# Reading an interface: a minibinder for a PTS EIIA type-2 domain-containing protein

The surface this minibinder covers on its target, a PTS EIIA type-2 domain-containing protein, is mostly helical, with contributions from strands and loops. Hydrophobic side chains lie among arginines and serines, and the binder meets them mainly with its second and third helices.

Target sequence: MLTKYVSKNKILLNFEAKGYKQTLKKMLACSERENHVEIIDSIIERESLMPTALGKGVAIPRIVLDDKTGTEIILAISRKGINLNSLDRLPVKIVFLCLFSKTDTHSSILAQCLRLLNDDSIRTELFAVKTEDEVVQLIKEWEEE

Starting binder: DIFEEFREAFREIAAAPEEDKEAAADAAAQLMFEIEEAWDEEPSEELEEILEEVYELLFEILK

Backbone model:
Amino acid sequence: MLTKYVSKNKILLNFEAKGYKQTLKKMLACSERENHVEIIDSIIERESLMPTALGKGVAIPRIVLDDKTGTEIILAISRKGINLNSLDRLPVKIVFLCLFSKTDTHSSILAQCLRLLNDDSIRTELFAVKTEDEVVQLIKEWEEE
Amino acid sequence: DIFEEFREAFREIAAAPEEDKEAAADAAAQLMFEIEEAWDEEPSEELEEILEEVYELLFEILK
């Protein structure tokens, strides 16, 4: 269940940033991880392979970390959108930053994140939430259906 | 060769029947991680092309 990895203290509503580096820097401020520069550099290098901003205003930047004991997902919602070089050239409004534990089934977690964010009604509801608790509840209700 | 192994995995995922779509999506995501790991060791245009095809397949499966 995605709600194992998403907690309200890692949800950033009304998020604003310019470009990928600032986006990751601001989002990682919520993380317990201390090596932010290495994480940011690795994610940006991975983005040169193929953007994780694949359309519909969504990006899922990610990294698998050898020394992480539990997977951590940080969620940002930007109503203005952020230019992250999306393949469809539209602003990104939802960012799921995934810091995967090597011991988790990270491929299954990623597939569930993509299924969630590919749901048009979920993206619409995410923009309507007023609190971080509402985000967690929305994901929980989606998974239970 | 590793490229041939990745392309064979791609074809198996693409041939999956509709009742297996959840398992196919998991397998496509796993293949993406494996290609990314290979690219980290030795970047190449062929790995980039295969990865793009796997991304397109994954989004088709998730429709």

Every structure and binding outcome here is computed rather than measured. Each variant is made from the incumbent, the best design so far, and compared with it. Mutations are always in the binder, and target residues are labelled as such.

## Variant 1

Q: In helix 2, F33 nestles among target R62, V64, F100, H106, S107 and L110. In helix 3, E52 touches target M50. Does F33W with E52Q make a better binder?

A: No, it is predicted to be poorer, and it has no reliable placement on the target. Tryptophan may be too large for the phenylalanine's site, though E52Q could contribute.

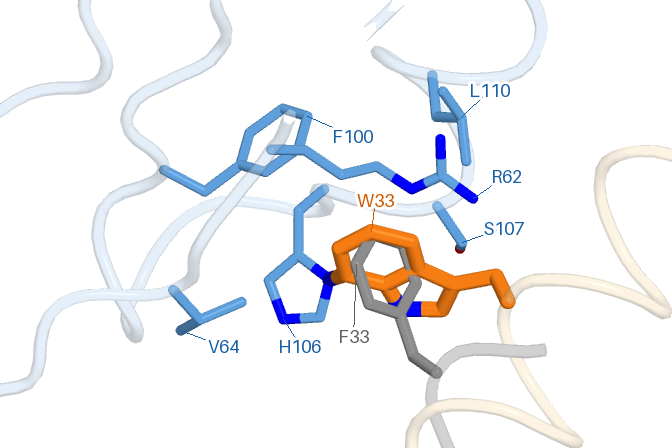
F33W, with the old side chain gray, the new one orange, and target residues including V64, F100 and L110 blue. Dashes in these pictures mark polar contacts in a single prediction; the text follows the consensus of the predictions, so the two can differ.

## Variant 2

Q: D26 in helix 2 touches target S108, and L51 in helix 3 rests on target L49 and M50. Is D26N with L51E enhancing, neutral or detrimental for affinity?

A: Neutral, by prediction, so the starting design stays. Both new residues keep the same partners. Glutamate's methylene groups may replace some of leucine's hydrophobic contact.

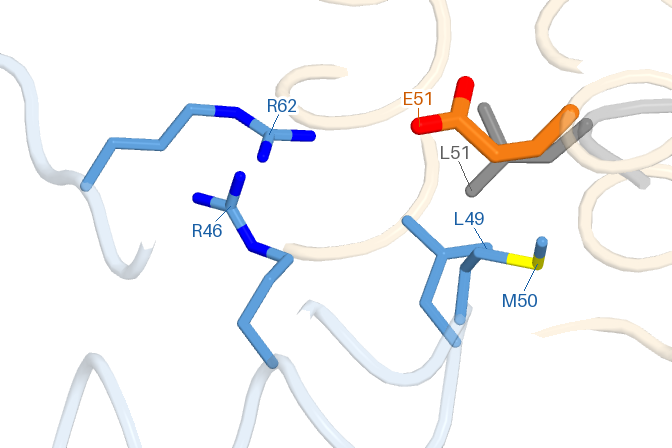
L51E beside target R46, L49, M50 and R62.

## Variant 3

Q: E36 in helix 2 forms salt bridges with target R46 and R62, while L58 in helix 3 meets target L114. Should E36I with L58E be a priority to make?

A: No, predicted binding falls sharply, and the complex is uncertain. Removing an acid from two arginines and placing another against a leucine could both be costly.

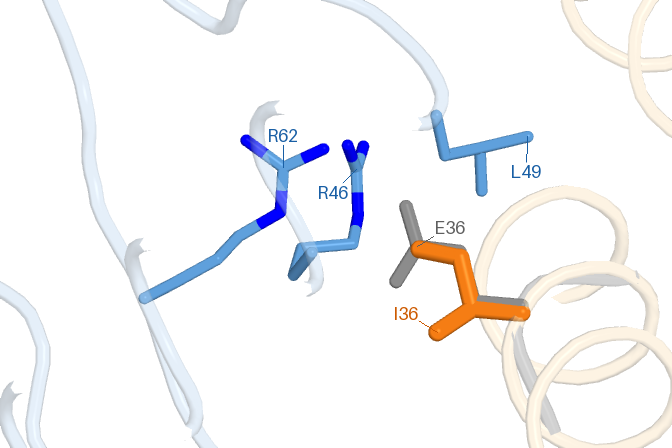
E36I, overlaid on the incumbent's pose, near target R46, L49 and R62.

## Variant 4

Q: A29 in helix 2 touches target S107. In helix 3, E48 touches target L49, and L51 meets target L49 and M50. What happens to binding with A29L, E48N and L51I?

A: It is expected to deteriorate. No dependable structure shows why, but asparagine and isoleucine both favor helices less than the residues they replace.

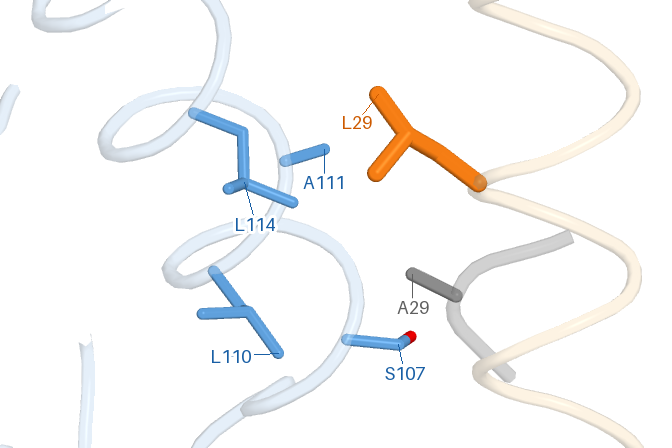
A29L facing target S107, L110, A111 and L114.

## Variant 5

Q: A29 touches target S107, E48 touches target L49, and M32 in helix 2 grazes target R62 and L110. True or false: a variant with A29G, M32L and E48N binds about as well as the incumbent?

A: False; it is predicted to bind worse, with its position unresolved. Glycine and asparagine may loosen their helices, though the effects cannot be separated.

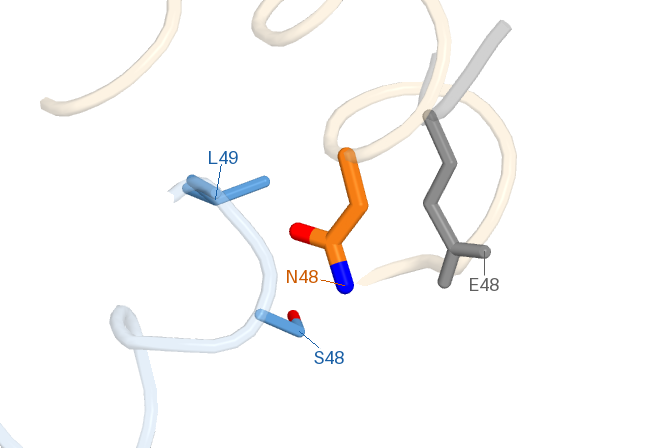
E48N next to target S48 and L49.

## Variant 6

Q: E22 in helix 2 brushes target R115, and E36 pairs with target R46 and R62. Y55 in helix 3 lies on target M50 and L54 and hydrogen-bonds to target R62. How does binding shift, if at all, with E22K, E36Y and Y55H?

A: Computed binding shifts far downward, leaving no trustworthy arrangement. Losing two acids near target arginines is a plausible cause.

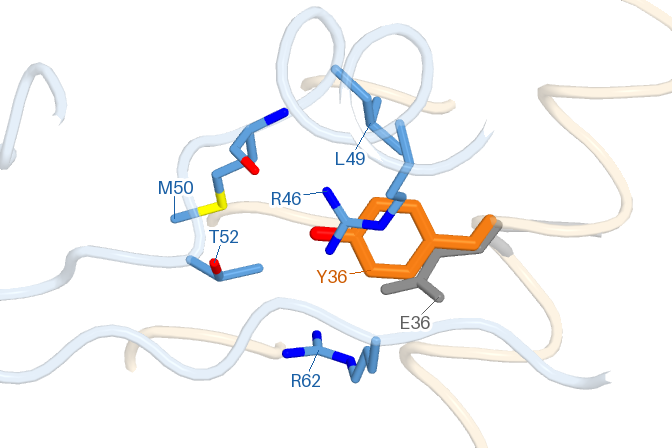
E36Y, overlaid on the incumbent's pose, near target R46, M50 and R62.

## Variant 7

Q: A29 touches target S107 and E48 touches target L49, while F59 in helix 3 has no consistent partner. Do A29V, E48A and F59L make a better binder?

A: No, the two are predicted to be on par, and the incumbent stays. V29 adds contact with target L110 and A111, A48 only skims target L49, and L59 remains unengaged. A gain and a loss may cancel.

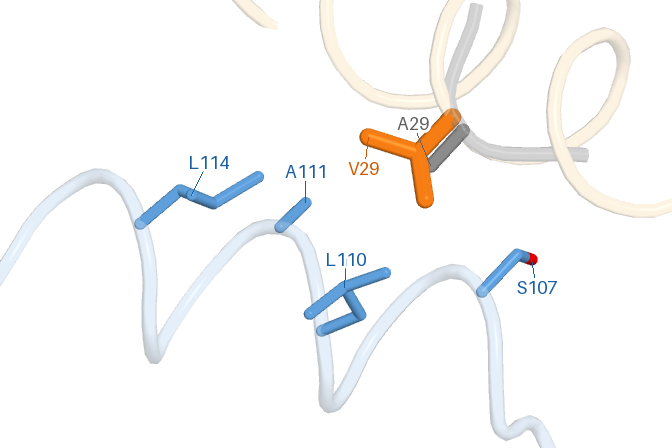
A29V beside target S107, L110 and A111.

## Variant 8

Q: E22 grazes target R115, A29 meets target S107, and E36 bridges target R46 and R62. How would you classify the combined effect of E22F, A29E and E36M on affinity?

A: Strongly detrimental in the prediction, which settles on no clear complex. Methionine has roughly glutamate's reach without its charge, so lost salt bridges are again suspect, although the other mutations may also hurt.

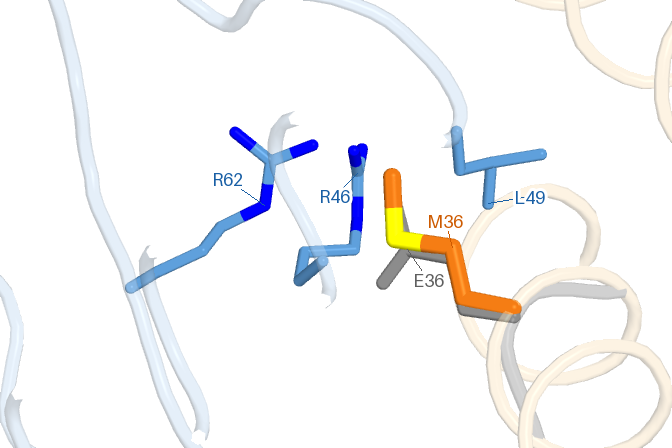
E36M, overlaid on the incumbent's pose, by target R46, L49 and R62.

## Variant 9

Q: D26 touches target S108, E36 pairs with target R46 and R62, and Y55 contacts target M50, L54 and R62. Does a variant with D26F, E36I and Y55P deserve priority?

A: No, modelled binding drops steeply, and the binder cannot be placed reliably. Besides the missing acid at position 36, proline lacks a backbone amide hydrogen and probably disrupts helix 3.

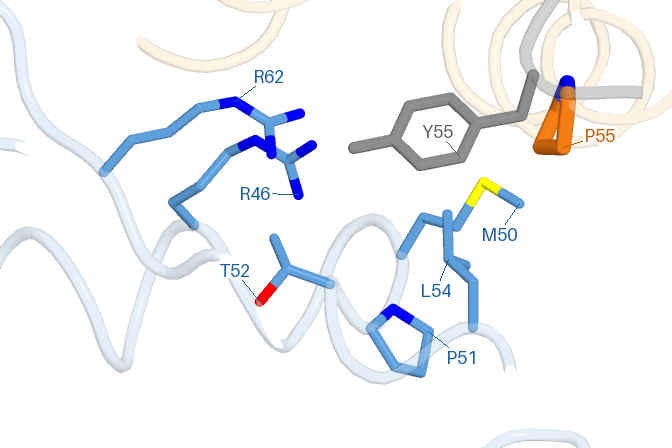
Y55P, overlaid on the incumbent's pose, near target M50, L54 and R62.

## Variant 10

Q: L51 rests on target L49 and M50. Y55 lies on target M50 and L54 and hydrogen-bonds to target R62, while F59 has no lasting contact. What happens with L51Y, Y55L and F59L?

A: Predicted binding improves, and this variant becomes the incumbent. Y51 keeps the leucine's partners and hydrogen-bonds to target R62. L55 touches target M50, and L59 brushes target L114 and N118. Elsewhere, W39 gains contact with target S48, and F33 loses target R62.

Tyrosine offers both a hydrophobic ring and a hydroxyl, and it may be better situated at position 51, but no mutation earns the credit alone.

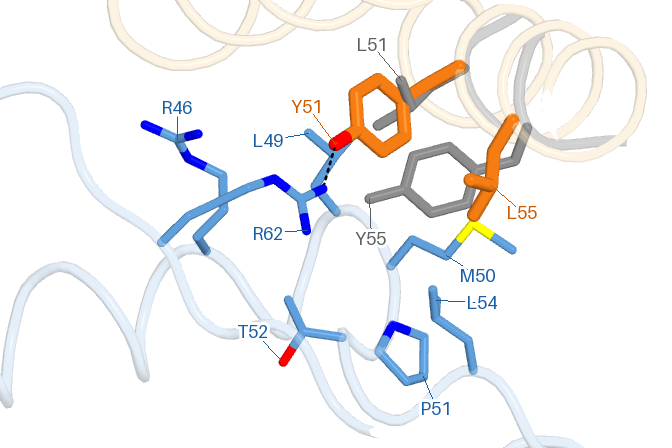
Y55L and L51Y with target L49, M50, L54 and R62.

## Variant 11

Q: In helix 2, Q30 hydrogen-bonds to target S107, F33 sits among target V64, F100, H106, S107 and L110, and E36 bridges target R46 and R62. True or false: Q30K, F33Y and E36D together leave binding about equal?

A: False; computed binding is far worse, with no credible pose. Even conservative changes can matter: aspartate may be too short to reach both arginines, and tyrosine brings a hydroxyl into a largely hydrophobic site.

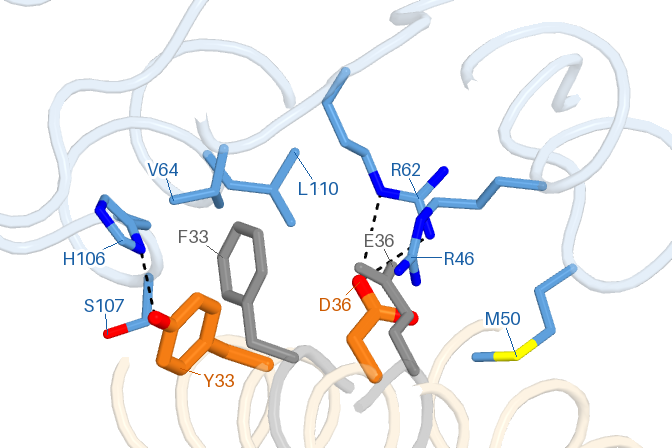
F33Y and E36D with target R46, R62, V64 and H106.

## Variant 12

Q: E52 leans on target M50. Which way, if any, does binding move with E52R?

A: It holds about level in the prediction, so E52 stays. R52 merely grazes target L87. E36, W39 and L55 also stop packing against target R46, S48 and M50, respectively. The contacts do not explain why these losses cost so little.

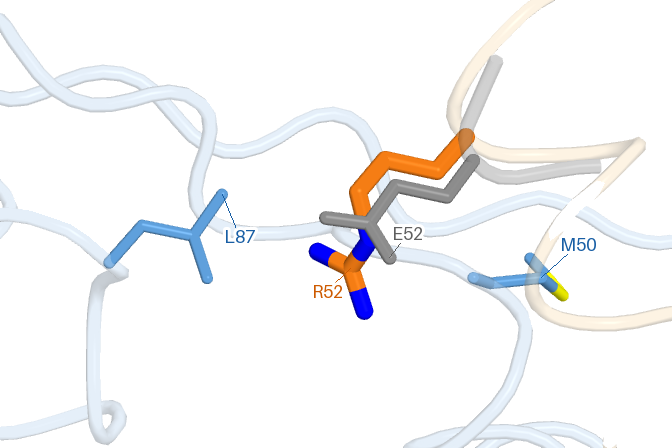
E52R near target M50 and L87.

## Variant 13

Q: L62, in the binder's terminal loop, lies against target L114 and R115 and makes a backbone hydrogen bond to target N118. Is the L62K version a better binder?

A: Yes, it is predicted to be far better, and it becomes the incumbent. K62 gives up the leucine's packing, and its backbone now bonds to target R115. That arginine also gains a salt bridge from E22 and contact with A25, while A29 reaches target L110. Lysine's preference for solvent may let the tail rearrange so that helix 2 settles closer.

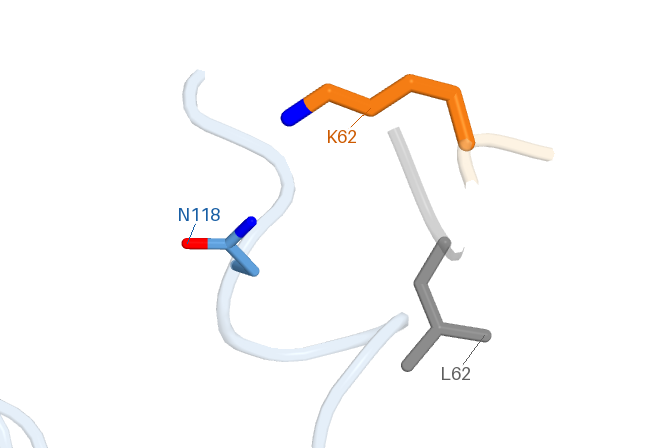
L62K near target N118, with the old binder overlaid on the new pose.

## Variant 14

Q: D26 touches and hydrogen-bonds to target S108, and E48 rests on target L49. Is D26E with E48R enhancing, neutral or detrimental?

A: Enhancing, as modelled, and both mutations join the incumbent. E26 loses the hydrogen bond but touches target S107 and S108. R48 still contacts target L49 and hydrogen-bonds to the backbone of target S48 and L49. W39 gains a hydrogen bond to target S48, while E36 leaves target L49. Arginine's long reach and hydrogen-bond donors plausibly suit these backbone carbonyls, though D26E may share the credit.

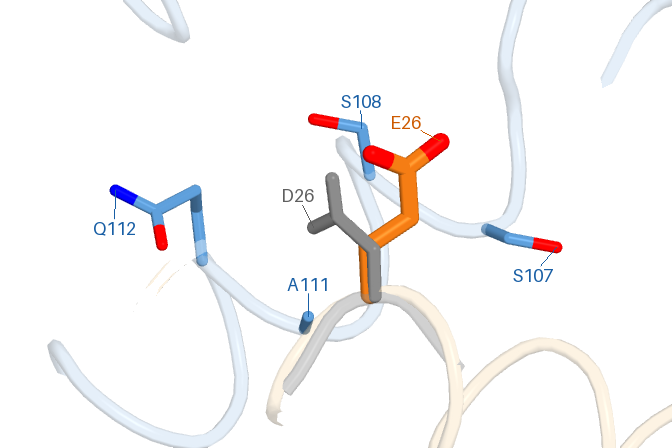
D26E beside target S107, S108, A111 and Q112.

## Variant 15

Q: E36 bridges target R46 and R62, and R48 bonds to the backbone of target S48 and L49. Should you prioritize E36S with R48Q?

A: No, expected binding falls a long way. S36 scarcely reaches target R46, M50 and R62, and Q48 keeps only the bond to target L49. W39 trades target S48 for target M50, and Y51 loses target L49. The vanished salt bridges probably matter, as may the reduced backbone bonding.

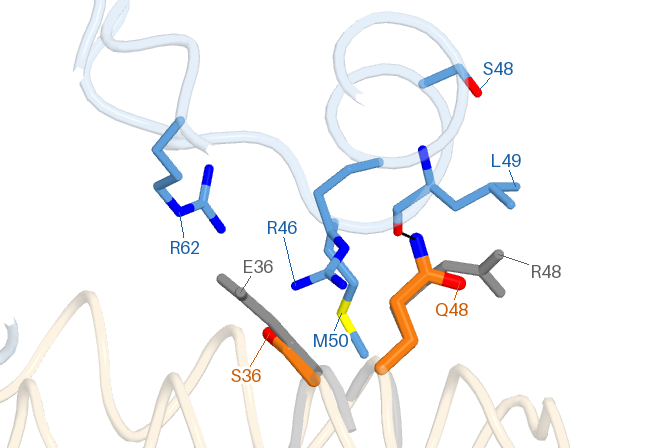
E36S and R48Q with target R46, S48, L49 and R62.

## Variant 16

Q: L58 fits against target A111, L114 and R115, and I61 in the terminal loop bonds through its backbone to target R115. What becomes of binding with L58I and I61A?

A: It is predicted to deteriorate greatly. Both new residues only brush target K56 and N118, with I58 also skimming target L114. E26 loses target S107, and W39 loses target S48. Changing one side chain's branching and shrinking the other may unseat this end and shift the whole binder.

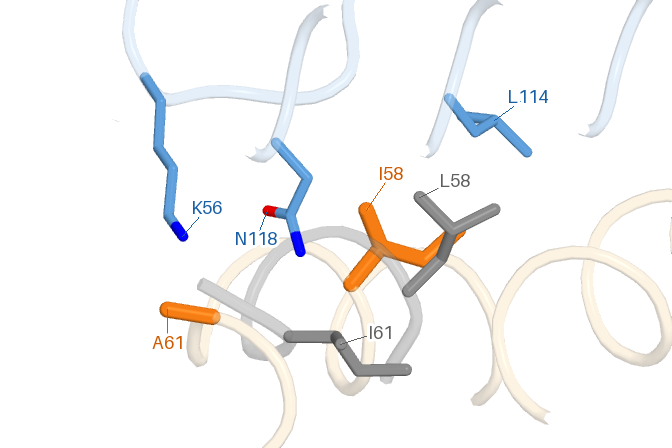
L58I and I61A near target K56, L114 and N118, with the old binder overlaid on the new pose.

## Variant 17

Q: L59 contacts target L114 and N118. The terminal K63 lies along target W142, E143 and E145, bonding to the backbone of target E143. True or false: with L59M and K63R, binding stays about the same?

A: False; modelled binding is worse. M59 keeps target N118 but loses target L114. R63 adds a bond to the backbone of target W142 but loses target E145. The extra hydrogen bond seems not to repay the lost packing.

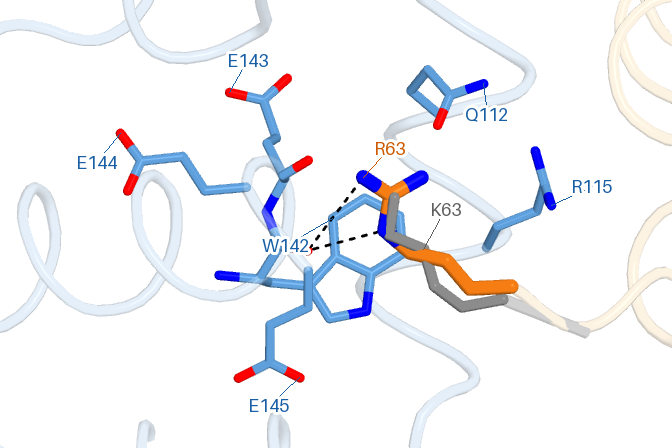
K63R alongside target W142, E143 and E145.

## Variant 18

Q: F33 is surrounded by target V64, F100, H106, S107 and L110. How does binding shift, if at all, with F33Y alone?

A: It shifts downward in the prediction. Y33 retains only target V64 and H106, and W39 loses its hydrogen bond to target S48. The added hydroxyl probably keeps the ring from seating fully.

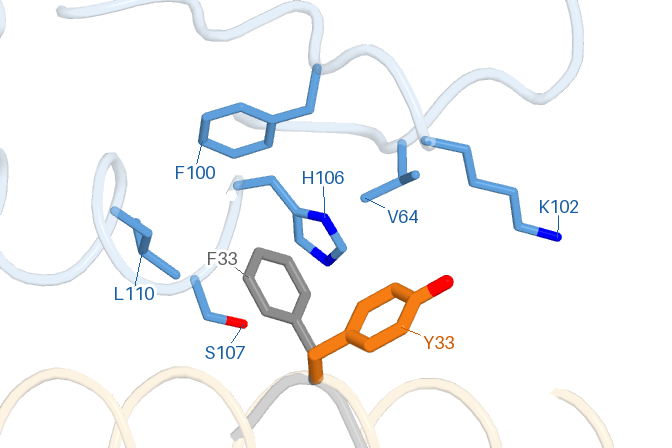
F33Y among target V64, F100, H106, S107 and L110.

## What this target wants

The best design is variant 14, which carries D26E, E48R, L51Y, Y55L, F59L and L62K. It is predicted to bind far better than the start, with a confidently modelled interface.

Final binder: DIFEEFREAFREIAAAPEEDKEAAAEAAAQLMFEIEEAWDEEPSEELREIYEEVLELLLEIKK

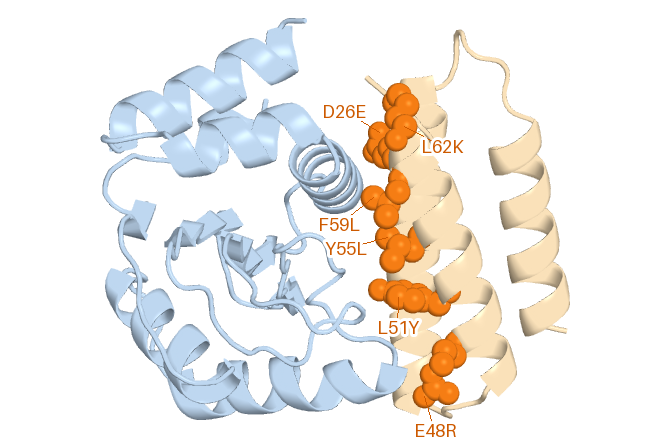
The final complex, with the target pale blue, the binder pale orange, and side chains that differ from the start as orange spheres.

In helix 2, the predictions favor phenylalanine at position 33, against target V64, F100 and L110, and glutamate at 36, paired with target R46 and R62. Every variant that replaces E36 fares far worse, though none changes it alone. Alanine or valine appears acceptable at 29.

In helix 3, they favor arginine at 48 to reach the backbone of target S48 and L49, supported by W39 from helix 2. They also favor tyrosine at 51 to combine packing with hydrogen bonds to target R46 and R62, and leucines at 55, 58 and 59 to cover target M50 and L114 between them. These preferences all come from combined mutations. The clearest single gain is lysine in place of leucine at 62, accompanied by new contacts around target R115.

The predictions argue against enlarging the ring at 33, shortening or neutralizing the acid at 36, disturbing the leucines facing target L114, and putting glycine or proline into the contacting helices.